# Side-chain replacements in a minibinder against holo-[acyl-carrier-protein] synthase

The target was bacterial holo-[acyl-carrier-protein] synthase.

Target sequence: MICGLGIDLVEISRIEQMLARWPERFVQRVFTPEEIALCESRGNRAAAFAARFAAKEAFSKALGTGVDKNFSWKDFAVHNHENGRPQPALSSRLAKRLQGTAVHVSLSHSDHYATAVVILEKTAWKI

Starting minibinder: SMSPYDIAQEGLQLFKQGKEDEGVQRAIELDPADVMDVFLGRPDPDKAEKWYERFEKAKKEYDANQ

The predicted pose of the binder on its target:
């Protein structure tokens, strides 16, 4: 049963500006060390960061909370599976609260925009 | 008590209302990273960006005098 859905669209140029103007403050506030390493390894690092920023926004929309005192940027991260597919990662706090809920993420970008979709799906719990 | 996020959000709202100096000063004691959350969280790129730039300049002076 789908219990949450979020989508977000981010201008890559906005992320480029953040990376140029506040490289430490922006990057260290928003992204996990694993996300940083992954994005820095990409040919288009701004697009990689933008897609993951969009994913965090999409996730917060799927939960219905938005970014505020109850949601930390690092509570939801996007790593890569060994086959290159995006793999969602939850903080320990959020993983406990979302037990029995599967999280799905998809990322895409063009030259100018990055987008992410997040779906929350409750697994069947009937015994 | 208000959270740092709530205080910064109030500062942005004051700035949008034309009370720009008050909007900057409302957040002046906050950690700039906490203020950045408000700037990042909602796209009002013209007003929020200008507010954060003004805050950052004022914060530098404030911290230098502490």
């Amino acid at each position: 049963m789908i219990c949450g859905l979020g989508i977000d669209l981010v201008e890559i140029s906005r992320i480029e500006q953040m990376l140029a103007r506040w490289p430490e403050r922006f990057v260290q506030r928003v992204f996990t060390p694993e996300e940083i390493a992954l994005c820095e390894s990409r040919g288009n690092r701004a697009a990689a960061f933008a897609a993951r920023f969009a994913a965090k926004e999409a996730f917060s929309k799927a939960l219905g909370t938005g970014v505020d005192k109850n949601f930390s940027w690092k509570d939801f991260a996007v790593h890569n599976h060994e086959n290159g597919r995006p793999q969602p990662a939850l903080s320990s706090r959020l993983a406990k609260r979302l037990q029995g809920t599967a999280v799905h993420v998809s990322l895409s970008h063009s030259d100018h925009y990055a987008t992410a979709v997040v779906i929350l799906e409750k697994t069947a719990w009937k015994i | 008590s208000m959270s740092p996020y709530d205080i910064a959000q109030e500062g942005l709202q004051l700035f949008k209302q034309g009370k720009e100096d008050e909007g900057v000063q409302r957040a002046i004691e906050l950690d700039p990273a906490d203020v950045m959350d408000v700037f990042l969280g909602r796209p009002d790129p013209d007003k929020a960006e200008k507010w954060y730039e003004r805050f950052e300049k004022a914060k530098k002076e404030y911290d230098a005098n502490q």

Every structure and every effect on binding described here was computed rather than measured.

## M36L and E56V

The first variant replaced binder Met36, which nestled among the target's Met18, Trp22, Arg25 and Phe26, and binder Glu56, which hydrogen-bonded to target Trp22 and formed a salt bridge with Arg25. It scored far below the starting sequence, which remained the parent. No reliable binding pose emerged. Branched leucine may have fitted poorly, and valine could make neither polar contact, but the two effects could not be separated.

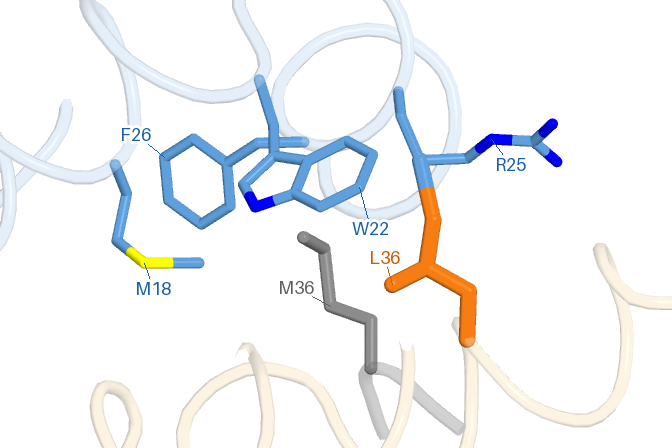
M36L beside target Met18, Trp22, Arg25 and Phe26, with the old side chain in gray, the new one in orange and target residues in blue. In every panel, a dashed line is a polar contact in that particular model; only those that persist from model to model count as bonds in the text.

## L40E

Binder Leu40 lay against the target's Met18, Phe26, Phe53 and Trp73, and its backbone hydrogen-bonded to Arg14. Glutamate here was expected to reduce affinity sharply and was dropped. The binder could no longer be placed with confidence, probably because burying a charge in such a hydrophobic patch is costly.

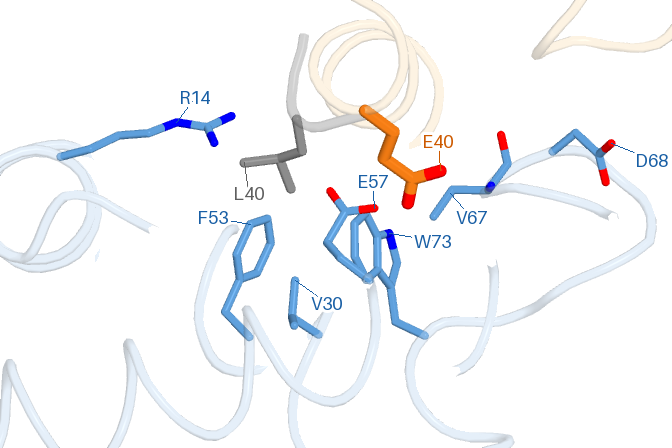
L40E laid onto the parent's pose, near target residues including Arg14, Phe53, Glu57 and Trp73.

## L40F and G41Y

This variant put aromatic rings at binder Leu40, in that same patch, and at Gly41, which only grazed target Glu57. It scored far below the parent sequence and was set aside. Its pose was uncertain. Two larger neighboring side chains may have crowded the interface, though either alone could have been responsible.

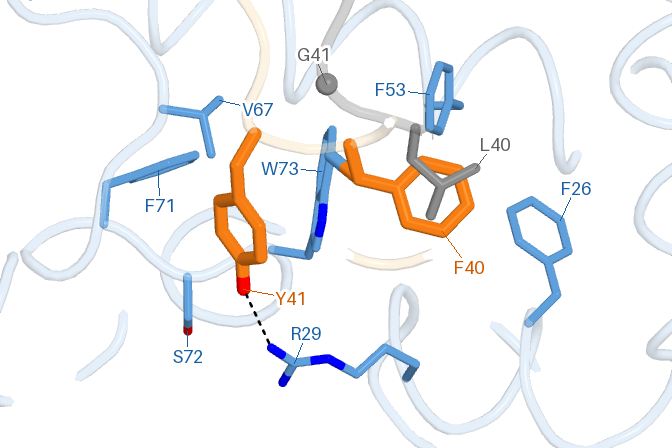
L40F and G41Y with target residues including Phe26, Arg29, Phe53 and Trp73.

## P45W

Pro45, in the binder's fourth helix, had no consistent contact with the target. Tryptophan in its place was expected to enhance affinity, and the variant became the parent sequence. Trp45 rested against target Arg14 and Met18, while binder Glu53 gained a contact with target Trp22. The broad indole ring likely covered surface that proline could not reach.

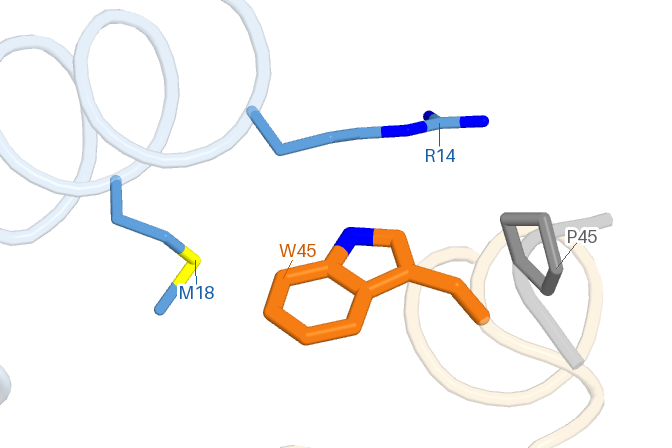
P45W beside target Arg14 and Met18.

## Y5W

Binder Tyr5 had initially touched target Asp68 and hydrogen-bonded to the backbone of Val67, but held neither contact steadily in the current parent. With tryptophan there, the variant scored above the parent sequence and took its place. Trp5 lay along the target loop at Val67, Asp68 and Lys69, suggesting that the larger ring offered a steadier packing surface.

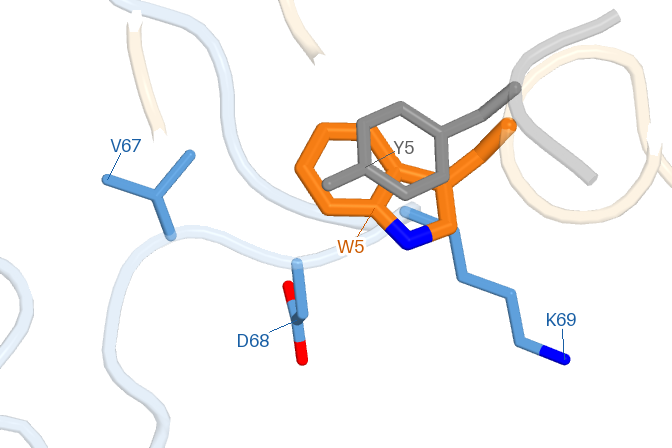
Y5W with target Val67, Asp68 and Lys69.

## D37N

Binder Asp37 formed a salt bridge with target Arg29 and a hydrogen bond with Trp73. Asparagine, similar in shape but neutral, scored below the parent sequence, so aspartate stayed. Asn37 hydrogen-bonded to both target residues, but the salt bridge was gone, and binder Leu40 lost touch with target Met18. The charge appeared to supply something that hydrogen bonds alone did not.

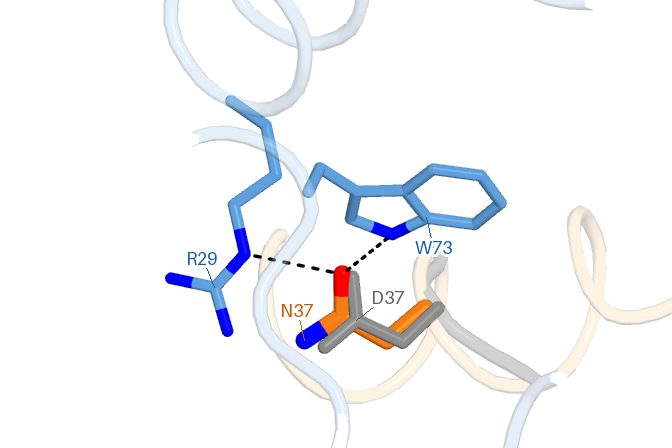
D37N with target Arg29 and Trp73.

## Y52K

The binder's Tyr52 leaned on target Trp22 and hydrogen-bonded to Arg25. Replacing it with lysine was expected to reduce affinity greatly, and the parent sequence was retained. The prediction gave no dependable pose. A plausible reason is that lysine removed the aromatic packing while bringing a positive charge close to an arginine.

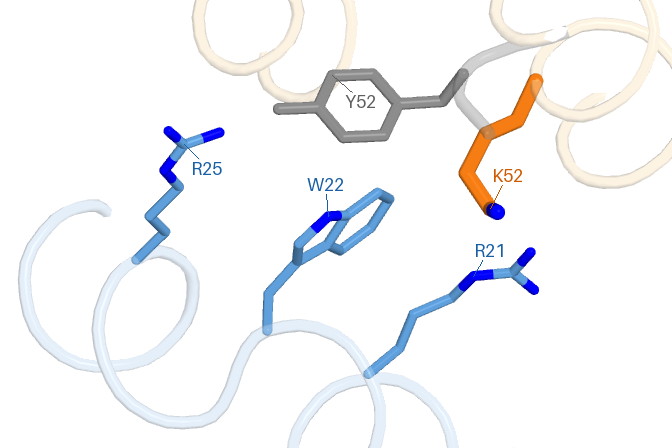
Y52K near target Arg21, Trp22 and Arg25.

## D46S

Binder Asp46 made a salt bridge with target Arg14. The serine variant scored about level with the parent sequence and was not adopted. Ser46 found no lasting partner on the target, so this bridge seemed to contribute little, perhaps because water competed well for both charges.

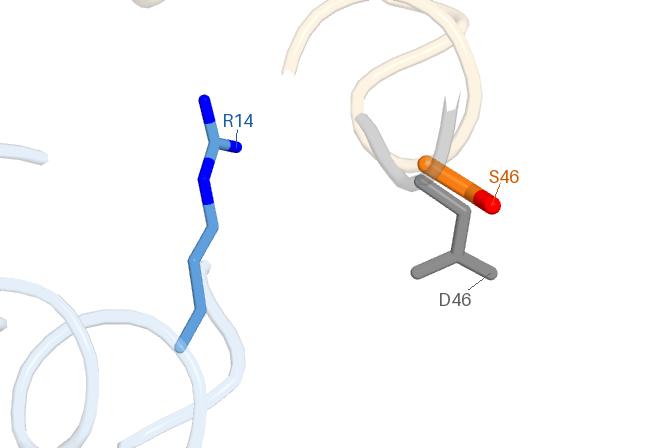
D46S beside target Arg14.

## S3D

Ser3, in a loop near the binder's N-terminus, only brushed target Lys69. Aspartate was expected to leave affinity essentially unchanged, and serine stayed. Asp3 made the same marginal contact: placing opposite charges near each other was not enough to form a salt bridge.

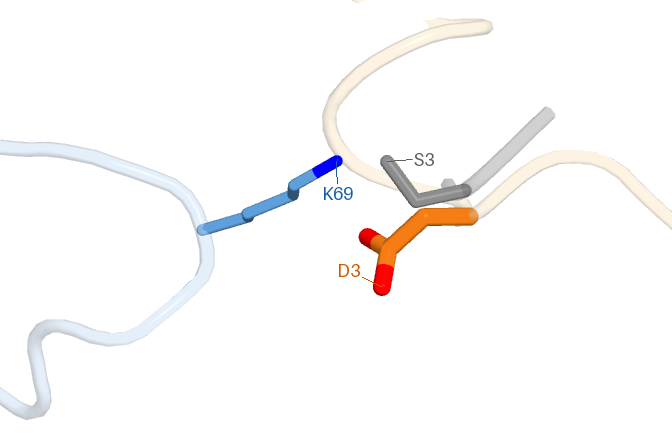
S3D near target Lys69.

## E53Y

Binder Glu53 touched target Arg21 and Trp22 and formed a salt bridge with the arginine. With tyrosine, the variant scored much like the parent sequence, which was kept. Tyr53 preserved the packing without the bridge. Binder Glu49 also lost its bridge to target Arg21, while binder Glu56 gained one, a reshuffle that may have offset the losses.

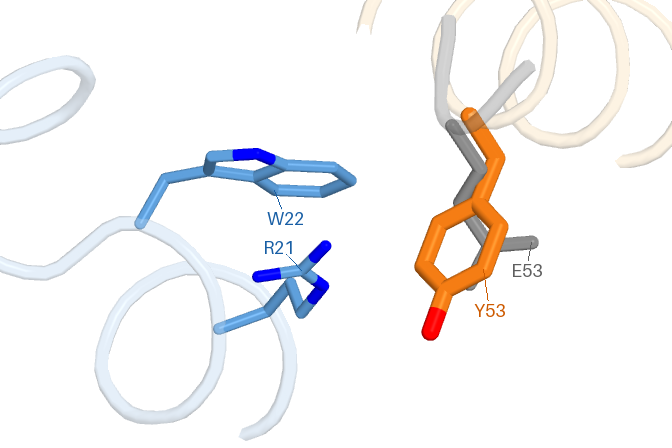
E53Y with target Arg21 and Trp22.

## D34A and W45E

Two binder residues changed together: Asp34, which formed a salt bridge with target Arg29, and Trp45, which in this parent contacted target Arg14, Met18 and Phe53. A large reduction in affinity was expected, and neither replacement was kept. No trustworthy pose was found. Losing the bridge, trading a large ring for a charge beside hydrophobic residues, or both could explain the result.

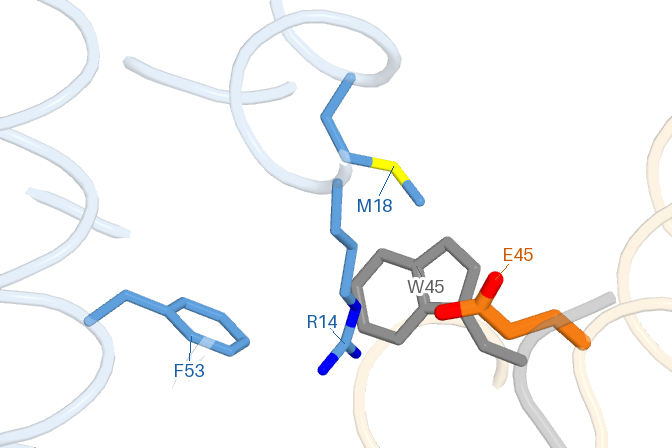
W45E near target Arg14, Met18 and Phe53.

## E56D

Binder Glu56 touched and hydrogen-bonded to target Trp22 and paired with the charge of Arg25. Aspartate, one methylene shorter, scored above the parent sequence and was carried forward. Asp56 made the same interactions, and binder Phe39 lost its contact with target Trp22, so the contacts did not explain the gain. Possibly the shorter side chain had less freedom to give up on binding.

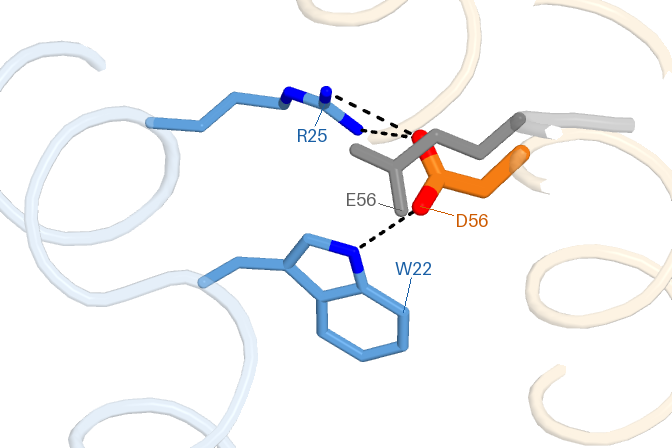
E56D with target Trp22 and Arg25.

## D34I

Here isoleucine replaced binder Asp34, a salt-bridge partner of target Arg29. The variant was expected to reduce affinity and was discarded. Ile34 scarcely reached the arginine, and binder Leu40 lost contact with target Met18. Together with D37N, this suggested that target Arg29 was best served by two acidic partners.

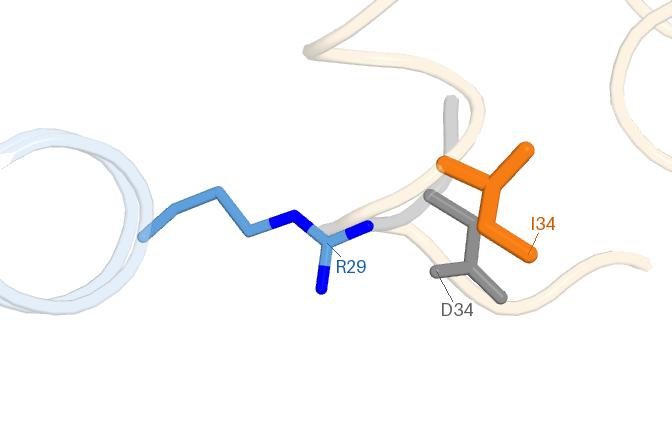
D34I beside target Arg29.

## Y52K alongside Asp56

Lysine was tried again at binder Tyr52, which still met target Trp22 and hydrogen-bonded to Arg25 in the parent carrying Asp56. It scored far below that parent, and tyrosine remained. Once more the pose was unresolved, consistent with a continuing need for tyrosine's ring and hydroxyl, or with repulsion between positive charges.

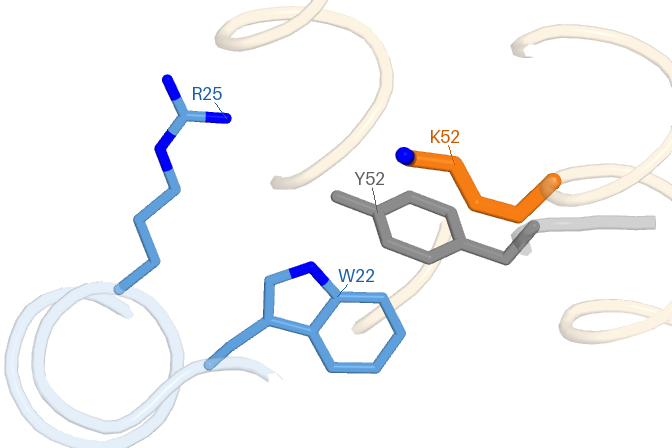
Y52K with target Trp22 and Arg25.

## D56V

Binder Asp56 sat against target Trp22, hydrogen-bonded to it and formed a salt bridge with Arg25. Valine was expected to reduce affinity substantially, leaving the parent sequence as it was. Val56 made only a glancing contact with target Arg25, and binder Met36 no longer packed against target Met18. Since both aspartate and glutamate had supported the interface, the carboxylate was probably the important feature. Valine might therefore have been enough to undermine the first variant, although M36L was never tested alone.

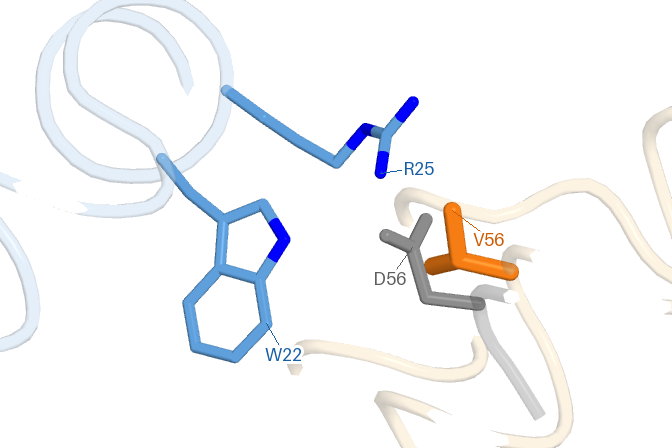
D56V near target Trp22 and Arg25.

## R42S and E49L

Arg42, in a binder loop, had no regular target contact. Binder Glu49, originally paired with target Arg21, by now only skimmed Gln17. Replacing them with serine and leucine, respectively, gave a variant that scored above the parent sequence, and both replacements were kept.

Leu49 packed against target Trp22, Ser42 made no steady contact, and binder Asp46 lost its bridge to target Arg14. The added hydrophobic contact may have helped, as may removing a positive charge from a binder facing several arginines. Neither replacement was tested separately.

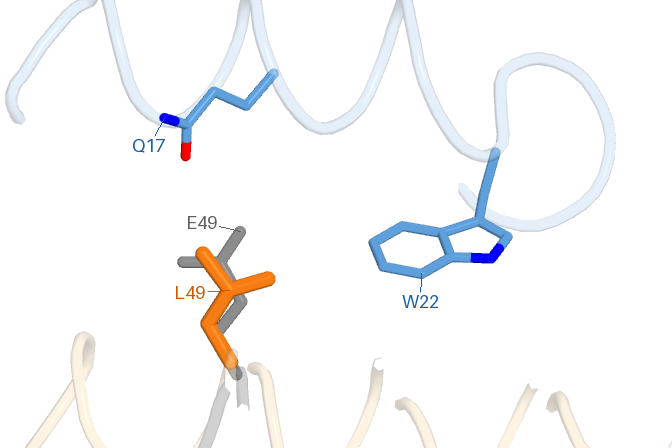
E49L with target Gln17 and Trp22.

## A33Q

Binder Ala33 rested against target Arg29. Glutamine brought no appreciable change in expected affinity and was not carried forward. Gln33 reached both Arg25 and Arg29 on the target, but the extra contact may only have repaid the cost of ordering a longer, polar side chain.

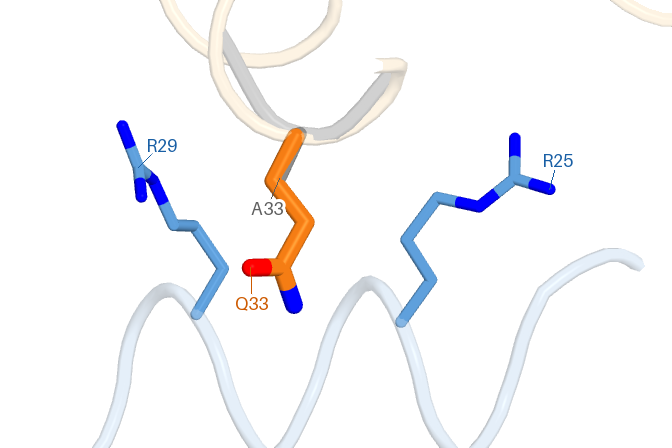
A33Q beside target Arg25 and Arg29.

## The resulting design

The best design overall was the variant that added R42S and E49L to P45W, Y5W and E56D. It scored far above the starting sequence, and its interface was predicted with confidence.

Final sequence: SMSPWDIAQEGLQLFKQGKEDEGVQRAIELDPADVMDVFLGSPDWDKALKWYERFDKAKKEYDANQ

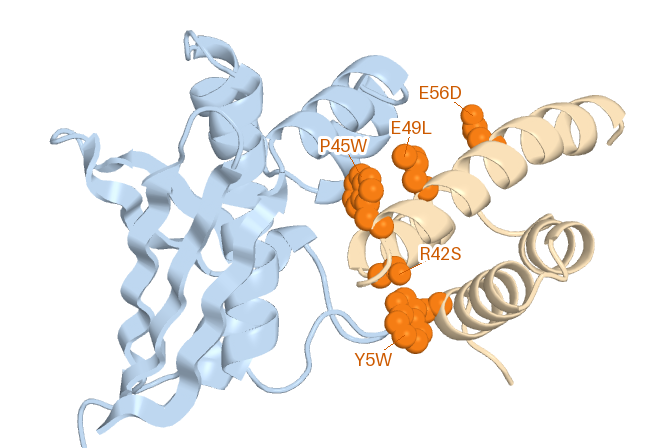
The whole final complex, with the target in pale blue, the binder in pale orange and side chains that differ from the start as orange spheres.

## What this target wants from a binder

The predictions favored a hydrophobic core built on the binder's third and fourth helices. Binder Met36, Phe39 and Leu40 together covered target Met18 and nearby aromatic residues, while binder Tyr52 and Leu49 lay against target Trp22. Tryptophans at binder positions 45 and 5 extended the packing to target Arg14 and Met18 and to the loop around Asp68, respectively.

They also favored acids at particular arginines: binder Asp34 and Asp37 for target Arg29, and an acid at binder position 56, preferably aspartate, for target Arg25 and Trp22. The salt bridges from binder positions 46 and 53 appeared dispensable, and the replacements at 3 and 33 made little difference.

The changes to avoid, by these predictions, were glutamate at binder position 40, lysine at 52 and loss of the negative charge at 34, 37 or 56. Placing bulky rings at both 40 and 41 was also disfavored, so added size seemed most useful where the old side chain had not steadily reached the target and there was room to grow.